# Fitting an antibody to an S24 family peptidase

The surface this antibody covers is a patch of beta strands and adjoining loops on an S24 family peptidase from Lactobacillus. It mixes aromatic and aliphatic side chains with polar and positively charged ones.

Target sequence: MTRKVTTIRFSGHEMEPEIMPGDTLYIEDNKHVKPGDIVITTTDDEPLVIGHYFKVNRKDVLFPSNPAYGPCILKNGEIERIIGKVIGLARSLRTEDKQHEPN

Starting antibody Fv: VH: QVQLVQSGAEVKKPGASVKVSCKASGYTFGPYFINWVRQAPGQGLEWMGWIFPFNGGTNYAQKVQGRVTMTADTSTSTAYMDLRSLRSDDTAVYYCARLEYWDEDEDLSSELVWGQGTTVTVSS VL: DIVMTQTPLSLSVTPGQPASISCKSSQSLLDSDGYNYLYWYLQKPGQPPQLLIYEASNRASGVPDRFSGSGSGTDFTLKISRVEAEDVGIYYCMQYLSFNITFGQGTKVEIK

Folding the sequences together gives this model.
């Protein structure tokens, strides 16, 4: 089975420090989620929701990495309409030329 | 086997603080809420709040808001409940519990567990 | 904020006789997924609570079939068809509709 991978540039803070604003996310079109997968979706109430997926007391729940943000309980059927699973990220570690000397 | 083992009994004076520990074993600690529930002598069960160890998120019952801090150390699979500015009416048995039910193709419903309880006595 | 109200608060039961405990919630515990998020616990003397019934009507693993739960929405009942000596303790209903939990006041069951 060949799965499509797309990219988005993430701008939110809800996955800090694991995913930072400015990170590029690699998203696999794969709806077979497992506990701990980072899932990204649109829900009826929110245009973009991201978090670690867990099933809690029958409910599909996305837990942000940043504890300042609460978990998102997905409504019945929303887990089947996810955008996909985050399988990787890219982050620039470059500093400004004048801030850092070469190692 | 799923287990929650709590720290031992404490005797405190009014105005002091207490920190109760809850060590988990037999399951993956992070992705399950740890609830704290207390029971004063001769009284019913009172929910105090939860911690989600995966990200350290918490939610506290209004009655204890401002006096309680719940933390977790995922490297030791241990949750903590720190109650400050103790009063005599904080005398209770304090439980940690994993209260989520899991019914998806697993027998995880049998892993619902309460700690053995920690008696905290606040007396002058 | 969901208030759980149990009746009666105390029962004295002759061994082998039935017992019935009512639990009423201030809000419906029937979620849009079709499940009632209502749970029954037994706390035996000197022990932590143990789960008897989950989702209003399902017996937890190892719970004898003399225990049964029924009801939906706001009105729930726990029945013990024939009370045994080992059933002594305090019975609690608990709601877990969201992540904030509330308990009923408890019903003390004694043998006599």
């Amino acid at each position: 089975m060949t799965r499509k991978v797309t990219t988005i540039r993430f701008s939110g803070h809800e996955m800090e420090p694991e995913i930072m604003p400015g990170d590029t996310l690699y998203i696999e079109d794969n709806k077979h989620v497992k506990p701990g997968d980072i899932v990204i979706t649109t829900t009826d109430d929110e245009p973009l929701v991201i978090g670690h997926y867990f099933k809690v007391n029958r409910k599909d729940v996305l837990f942000p990495s940043n504890p300042a943000y609460g978990p998102c309980i997905l409504k019945n059927g929303e887990i089947e309409r996810i955008i996909g699973k985050v399988i990787g990220l890219a982050r620039s570690l470059r500093t400004e030329d004048k801030q850092h000397e070469p190692n | 086997q799923v287990q929650l083992v709590q720290s031992g009994a404490e005797v405190k004076k009014p105005g002091a603080s207490v920190k109760v520990s809850c060590k988990a074993s037999g399951y993956t600690f992070g992705p399950y809420f740890i609830n704290w529930v207390r029971q004063a002598p001769g009284q019913g069960l009172e929910w105090m709040g939860w911690i989600f160890p995966f990200n350290g998120g918490t939610n506290y019952a209004q009655k204890v808001q401002g006096r309680v801090t719940m933390t977790a150390d995922t490297s030791t699979s241990t949750a903590y409940m720190d109650l400050r500015s103790l009063r005599s009416d904080d005398t209770a048995v304090y439980y940690c519990a994993r209260l989520e039910y899991w019914d998806e193709d697993e027998d995880l419903s049998s892993e619902l567990v309460w700690g053995q309880g920690t008696t905290v006595t606040v007396s002058s | 904020d969901i208030v759980m109200t149990q009746t009666p608060l105390s029962l004295s039961v002759t061994p082998g006789q039935p017992a019935s405990i009512s639990c009423k919630s201030s809000q419906s515990l029937l979620d849009s997924d079709g499940y009632n998020y209502l749970y029954w616990y037994l706390q035996k003397p000197g022990q932590p609570p143990q789960l008897l019934i989950y989702e209003a009507s399902n017996r937890a693993s190892g719970v004898p079939d003399r225990f049964s739960g029924s009801g939906s929405g706001t009105d729930f009942t726990l029945k013990i068809s024939r009370v045994e000596a080992e059933d002594v303790g305090i019975y609690y209903c608990m709601q877990y509709l969201s992540f904030n939990i509330t308990f009923g006041q408890g019903t003390k069951v004694e043998i006599k």

Numbering is sequential along each chain, and antibody residues are marked heavy or light. All structures and effects on binding here are computational predictions, not measurements. Each variant adds a few swaps to the parent, the best design so far.

## Variant 1

The swaps are heavy Tyr101Asn, heavy Trp102Ile and light Glu55Ser. The two aromatics graze target Asn57 and Lys55 respectively, and the glutamate forms a salt bridge with target Arg58.

Versus the parent, the variant is predicted to bind about equally well, so the starting design stays. Heavy Asn101 hydrogen-bonds through its backbone to target Asn57. Light Asp33 takes over the salt bridge, which may offset losing the glutamate.

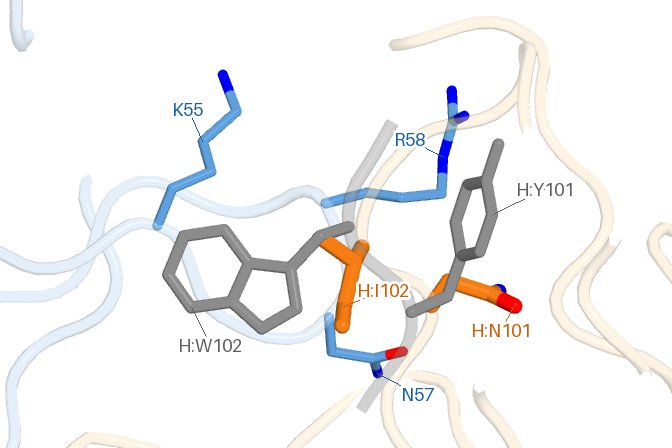
Heavy Tyr101Asn and Trp102Ile near target Lys55, Asn57 and Arg58, with old side chains gray, new ones orange and target residues blue. Throughout, dashed lines are the polar contacts of just the one model drawn; the text goes by what most predictions agree on, which may be fewer bonds.

## Variant 2

Heavy Glu100Asn and light Asp33Asn neutralize acids that respectively rest against target Val56 and brush target Lys59.

Against the target, this variant is predicted to perform better, and it becomes the parent. Heavy Asn100 keeps the valine contact, light Asn33 hydrogen-bonds to the backbone of target Arg58, and heavy Tyr101 engages target Asn57. The new bonds may help, though neither swap is tested alone.

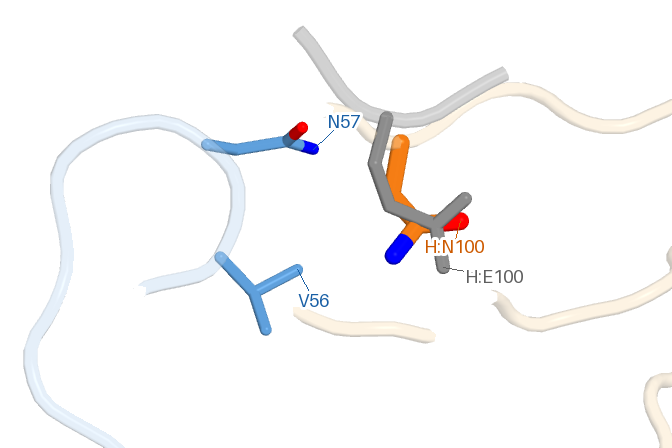
Heavy Glu100Asn beside target Val56 and Asn57.

## Variant 3

Heavy Phe54Gly, Asn100Glu and Asp103Ile join light Asp31Asn. Heavy Phe54 lies against target His52 and Phe54, heavy Asn100 against target Val56, and light Asp31 against target Lys59. Heavy Asp103 has no regular partner.

The affinity prediction is a steep decline from the parent, and the antibody cannot be placed reliably. Removing an aromatic ring from the interface is one plausible cause.

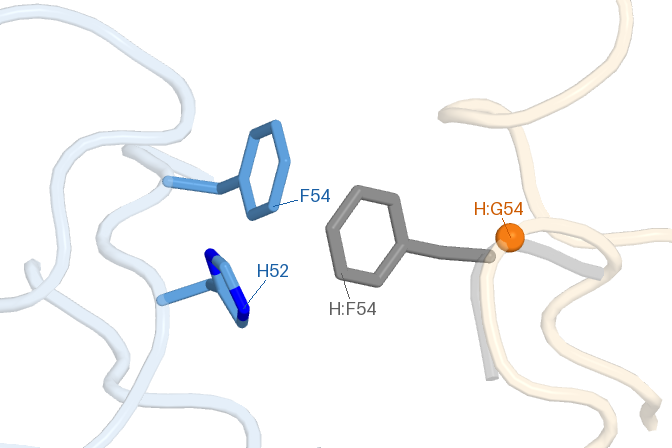
Heavy Phe54Gly, overlaid on the parent's pose, with target His52 and Phe54.

## Variant 4

Heavy Phe52Tyr alters a ring touching target Phe63. Heavy Gly56Asn and light Tyr96Trp change residues that skim target Pro67 and Asn57 respectively.

As modelled, this looks like a far worse binder than the parent. The new tyrosine reaches target Phe54 and Phe63, but light-chain contacts with target Lys59 and Val61 drop away. These modest shifts do not explain so large a fall.

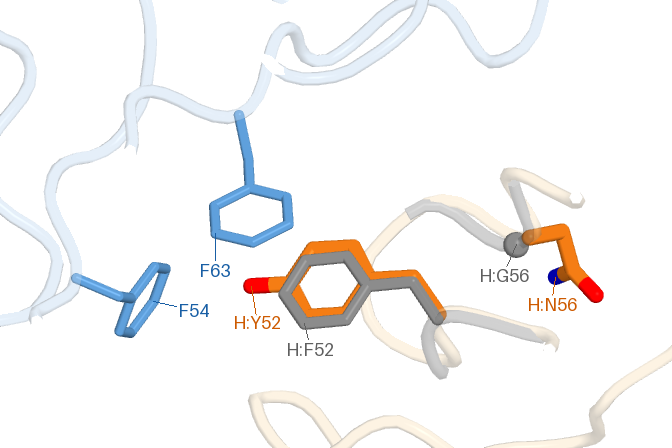
Heavy Phe52Tyr and Gly56Asn with target Phe54 and Phe63.

## Variant 5

Heavy Phe52Trp, Asp103Asn and Leu108Val come with light Asn33Leu. Heavy Phe52 contacts target Phe63, while heavy Asp103 is unengaged. Heavy Leu108 grazes target Arg58, whose backbone bonds to light Asn33.

With these swaps, the computed verdict is severe impairment. Light Leu33 meets target Asn76 instead, and light Tyr35 also loses its hydrogen bond to target Arg58. A looser hold on that arginine may contribute.

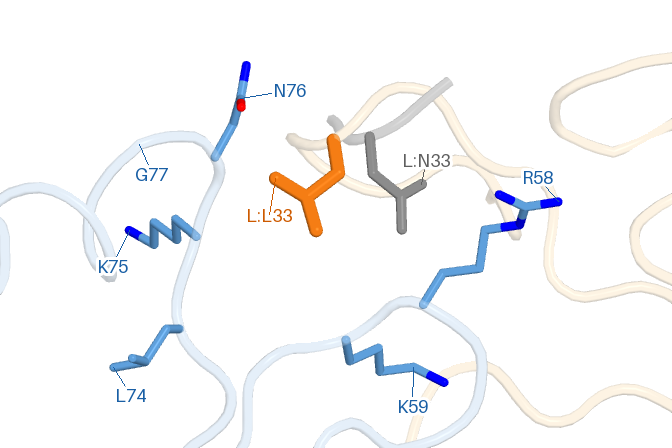
Light Asn33Leu among target Arg58, Lys59 and Asn76.

## Variant 6

This variant combines heavy Phe54Lys and Asp103Glu with light Tyr35Phe and Tyr37Lys. Heavy Phe54 covers target His52 and Phe54, and heavy Asp103 makes no lasting contact. The tyrosines hydrogen-bond to target Arg58 and the target Asn57 backbone respectively.

Versus the parent, it is predicted to bind far worse, with no dependable binding geometry. Lysines probably make poor substitutes for rings beside an already positive surface.

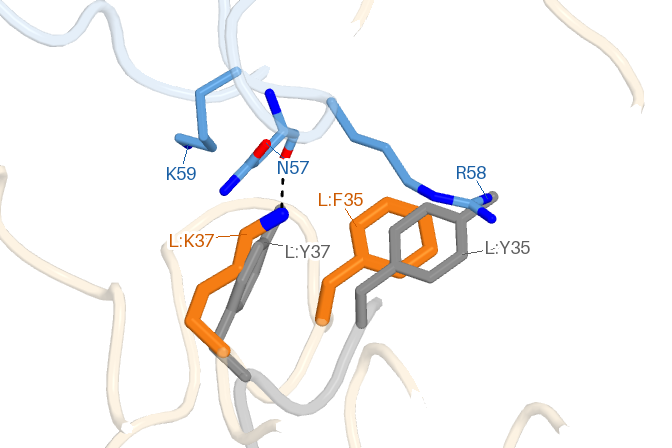
Light Tyr37Lys and Tyr35Phe near target Asn57, Arg58 and Lys59.

## Variant 7

The swaps are heavy Phe33Tyr, Gly57Asn and Leu99Phe. The phenylalanine sits against target Phe63, while the glycine and leucine brush target Pro67 and Asn57 respectively.

Against the target, the modelled variant performs far worse than the parent. Heavy Asn57 bonds to the backbones of target Pro67 and Tyr69, but light Asp31 leaves target Lys59 and light Tyr35 loses its bond to target Arg58. The added bulk may unseat the light chain.

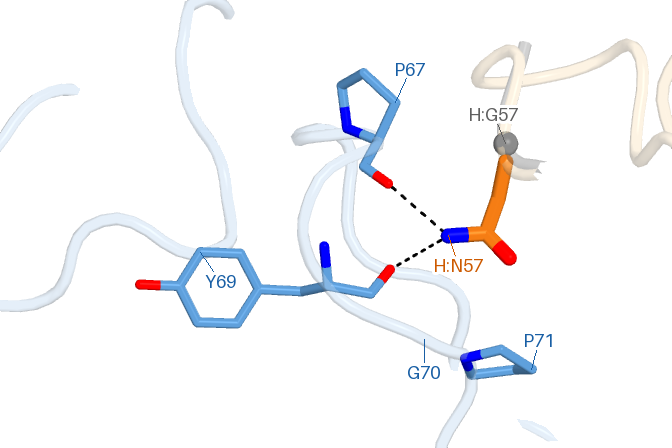
Heavy Gly57Asn beside target Pro67, Tyr69, Gly70 and Pro71.

## Variant 8

Heavy Pro31Leu and Asp103Lys accompany light Tyr37Leu. The proline touches target Phe54, and the aspartate has no stable partner. The tyrosine bonds to the target Asn57 backbone and leans on target Lys59.

Predicted affinity declines from the parent. Heavy Leu31 adds contact with target Pro35, but light Leu37 only skims target Arg58 and Lys59. Leucine lacks tyrosine's reach and hydroxyl, which likely matters here.

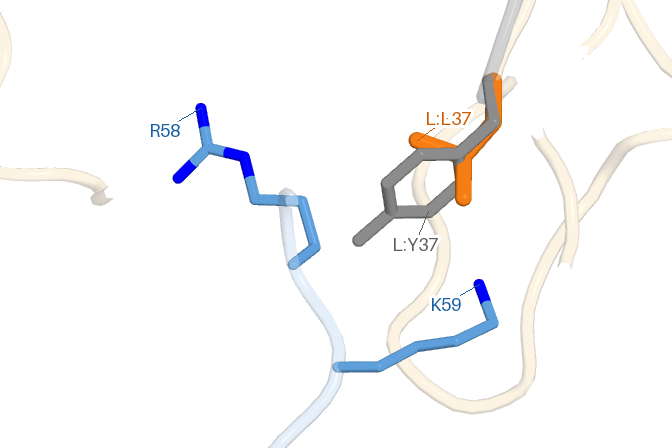
Light Tyr37Leu with target Arg58 and Lys59, the parent overlaid on the variant's pose.

## Variant 9

Heavy Phe33Leu, heavy Trp102Phe and light Phe99Leu all shrink aromatics. The first touches target Phe63, the second target Pro35 and Phe54, and the third target Val61, Pro71 and Ile73.

In the prediction, this looks like a far better binder, and it becomes the parent. Light Leu99 fits against target Val56, Pro71 and Ile73, heavy Phe102 meets target Phe54 and Lys55, and heavy Leu33 makes only glancing contact. Together, the smaller side chains may let the surfaces settle more snugly.

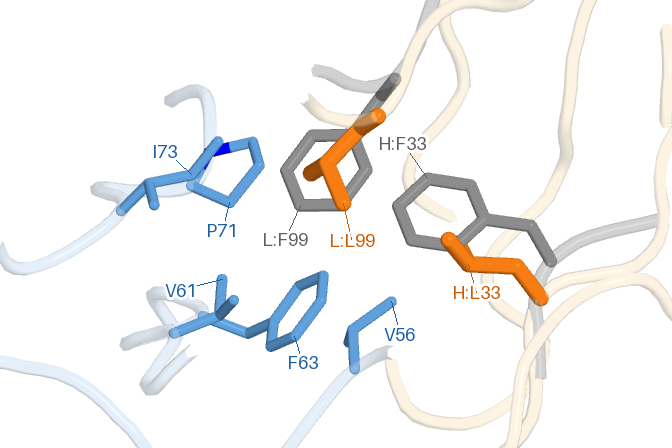
Light Phe99Leu and heavy Phe33Leu with target Val56, Val61, Phe63, Pro71 and Ile73.

## Variant 10

Heavy Leu33Tyr changes a residue grazing target Val56 and Phe63, and light Ser32Asn changes one grazing target Asn76.

If both are introduced, the expected verdict for binding is severe impairment. No convincing complex emerges. Tyrosine at heavy 33 also appears in variant 7, so it may crowd this spot, though it is never tested alone.

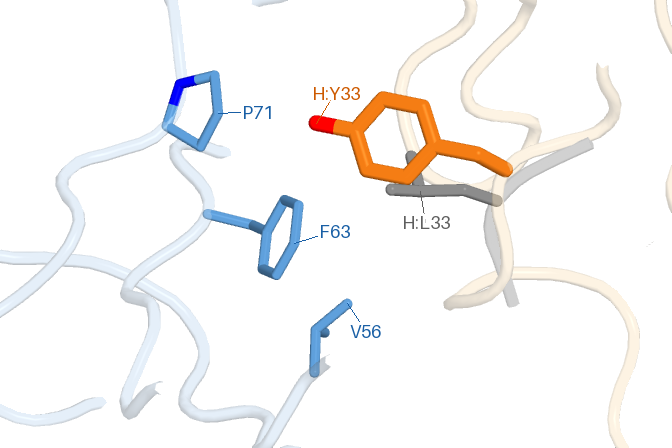
Heavy Leu33Tyr near target Val56, Phe63 and Pro71.

## Variant 11

Light Tyr35Phe removes the hydroxyl from a residue that lies against and hydrogen-bonds to target Arg58. Light Leu97Phe changes one whose backbone bonds to target Lys59.

Versus the parent, the pair is predicted to bind worse. The backbone bond and ring contact survive, but the hydrogen bond to the arginine goes. Either that loss or the extra bulk at light 97 could be responsible.

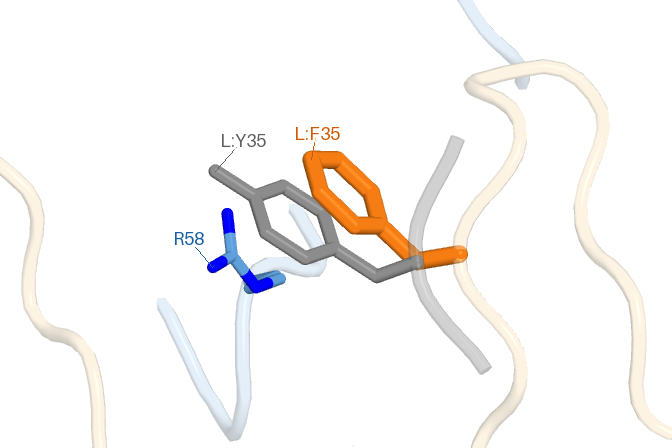
Light Tyr35Phe beside target Arg58.

## Variant 12

Heavy Phe54Leu, light Tyr35Leu and light Tyr37Ile trade rings for branched side chains. The first ring contacts target His52 and Phe54, and the tyrosines hold target Asn57, Arg58 and Lys59.

Against the target, this variant is expected to perform far worse than the parent, and its placement is uncertain. Hydrophobicity alone seems unable to replace these rings and their hydrogen bonds.

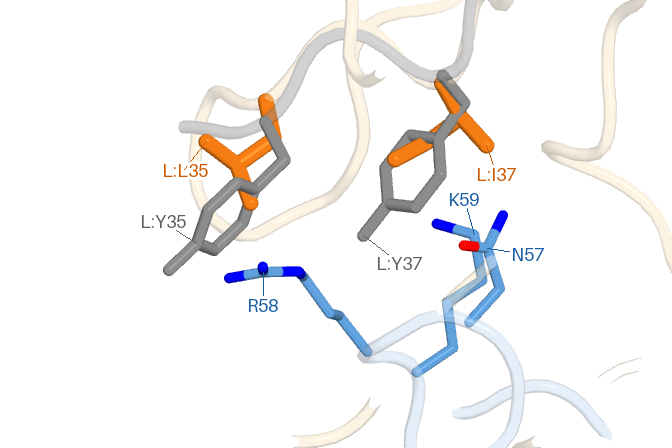
Light Tyr37Ile and Tyr35Leu with target Asn57, Arg58 and Lys59.

## Variant 13

Heavy Phe52Ile, Tyr101Gly and Glu104Tyr join light Tyr96Thr. Heavy Phe52 spans target Phe54 and Phe63, both old tyrosines touch target Asn57, and heavy Glu104 is unengaged.

Computed affinity falls far below the parent's, and no clear binding arrangement forms. Stripping rings from both areas at once probably removes too much support.

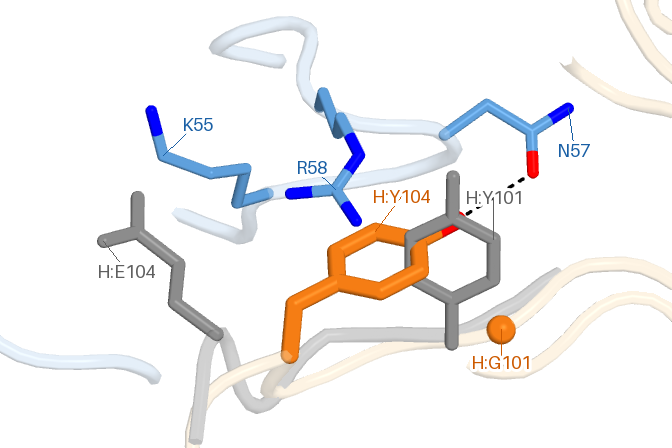
Heavy Tyr101Gly and Glu104Tyr near target Lys55, Asn57 and Arg58.

## Variant 14

Heavy Tyr101Thr replaces a residue holding target Asn57 through packing and backbone hydrogen bonds. Light Tyr35Asp replaces a partner of target Arg58.

The modelled variant looks like a worse binder than the parent. Light Asp35 forms a salt bridge with the arginine, while heavy Thr101 loses steady contact. The new charge pair apparently cannot make up for the missing tyrosines.

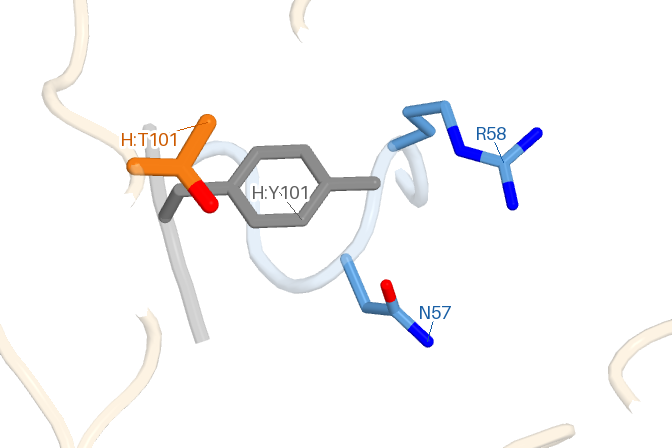
Heavy Tyr101Thr beside target Asn57 and Arg58.

## Variant 15

Heavy Phe52Asn changes the ring against target Phe54 and Phe63, and heavy Asn100Glu changes a neighbor of target Val56.

With both introduced, the predicted verdict is severe impairment. Heavy Glu100 still touches the valine, but heavy Asn52 reaches only target Phe63. A small polar amide is probably a poor match for this aromatic patch.

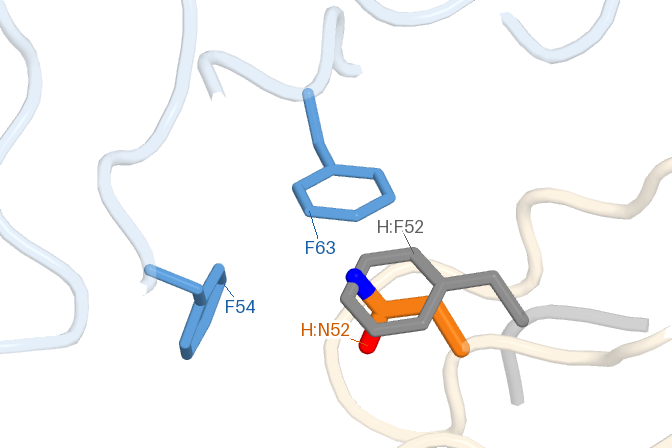
Heavy Phe52Asn with target Phe54 and Phe63.

## Variant 16

Heavy Phe54Asp, Asn55Asp, Gly57Asp and Asn100Glu all add negative charge. In order, the old residues cover target His52 and Phe54, bond to the target Pro64 backbone, graze target Pro67 and touch target Val56.

Versus the parent, predicted binding is far worse, with no trustworthy docked position. Although the target offers positive charges elsewhere, the heavy CDR2 acids would face largely uncharged surface, where shedding water is likely costly.

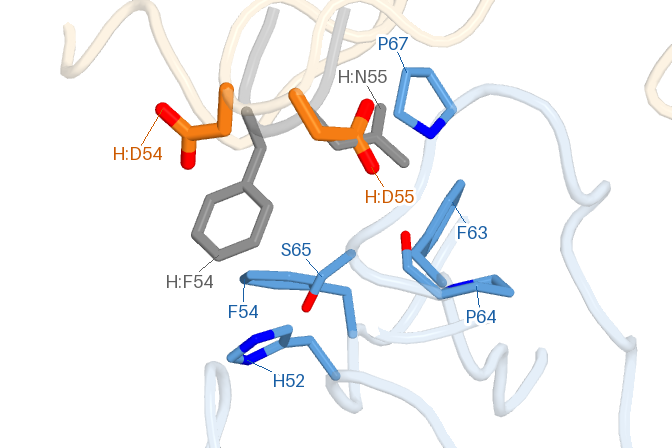
Heavy Phe54Asp and Asn55Asp, overlaid on the parent's pose, near target His52, Phe54, Phe63 and Pro64.

## Variant 17

Heavy Asn55Asp alters the residue bonded to the target Pro64 backbone, and heavy Leu108Val shortens one that brushes target Arg58.

Against the target, the pair is computed to perform far worse than the parent. The hydrogen bond disappears, and heavy Val108 makes no lasting contact. The likely problem is that aspartate, unlike asparagine, cannot donate a side-chain hydrogen bond to a backbone carbonyl.

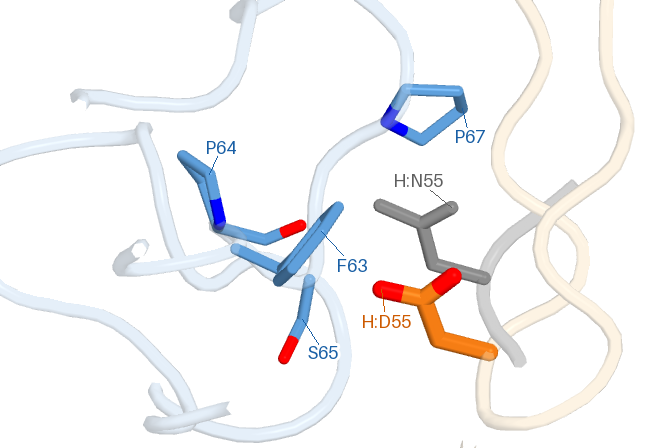
Heavy Asn55Asp beside target Phe63, Pro64, Ser65 and Pro67.

## Variant 18

Heavy Asn100Glu and light Asn33Asp restore starting residues, alongside heavy Glu111Tyr and light Ser98Phe. Heavy Asn100 touches target Val56, and heavy Glu111 has no regular partner. Light Asn33 skims target Arg58 and Asn76, and light Ser98 skims target Lys59 and Ile73.

Predicted affinity improves over the parent, and all four swaps are kept. Light Phe98 lies against target Lys59 and Ile73, plausibly filling space that serine leaves open. Heavy Glu100 and Tyr111 make no steady contact. Target Arg58 trades its hydrogen bond with light Tyr35 for bonds with light Tyr37 and heavy Ser109. No single swap can take the credit.

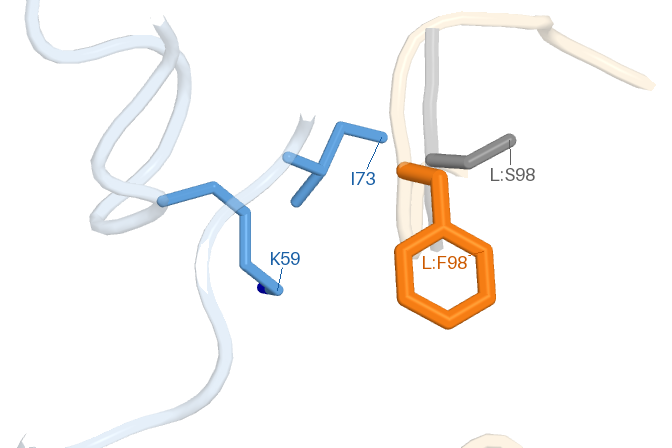
Light Ser98Phe with target Lys59 and Ile73.

## The best design

Variant 18 is the best overall, predicted to bind far better than the start. It carries heavy Phe33Leu, Trp102Phe and Glu111Tyr with light Ser98Phe and Phe99Leu. Both swaps from variant 2 have reverted.

Final sequence: VH: QVQLVQSGAEVKKPGASVKVSCKASGYTFGPYLINWVRQAPGQGLEWMGWIFPFNGGTNYAQKVQGRVTMTADTSTSTAYMDLRSLRSDDTAVYYCARLEYFDEDEDLSSYLVWGQGTTVTVSS VL: DIVMTQTPLSLSVTPGQPASISCKSSQSLLDSDGYNYLYWYLQKPGQPPQLLIYEASNRASGVPDRFSGSGSGTDFTLKISRVEAEDVGIYYCMQYLFLNITFGQGTKVEIK

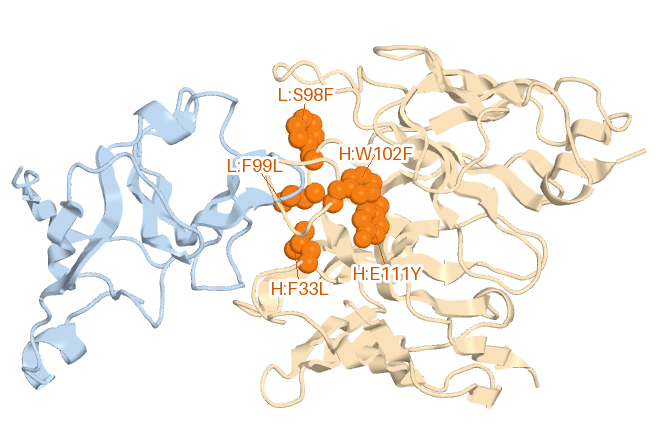
The final complex, with the target pale blue, the antibody pale orange and side chains that differ from the start as orange spheres.

## What this target wants

Over target His52, Phe54 and Phe63, the predictions favor phenylalanines at heavy 52 and 54, with heavy Asn55 donating a hydrogen bond to the target Pro64 backbone. Every variant changing one of these fares far worse, even with another aromatic at heavy 52.

Around target Asn57, Arg58 and Lys59, they favor tyrosines at light 35, light 37 and heavy 101, which combine broad packing surfaces with hydrogen-bonding ability. Acids fit where they meet a charge directly: light Asp31 with target Lys59, light Glu55 with target Arg58, and heavy Asp107 with target Lys55.

Near target Val56, Val61, Pro71 and Ile73, they favor hydrophobic side chains of suitable size: leucines at light 99 and heavy 33, and phenylalanine at light 98.

Because swaps always come in groups, these preferences are inferences. The predictions argue against acids in heavy CDR2, tyrosine at heavy 33, and giving up the central rings, even when a new salt bridge comes in exchange.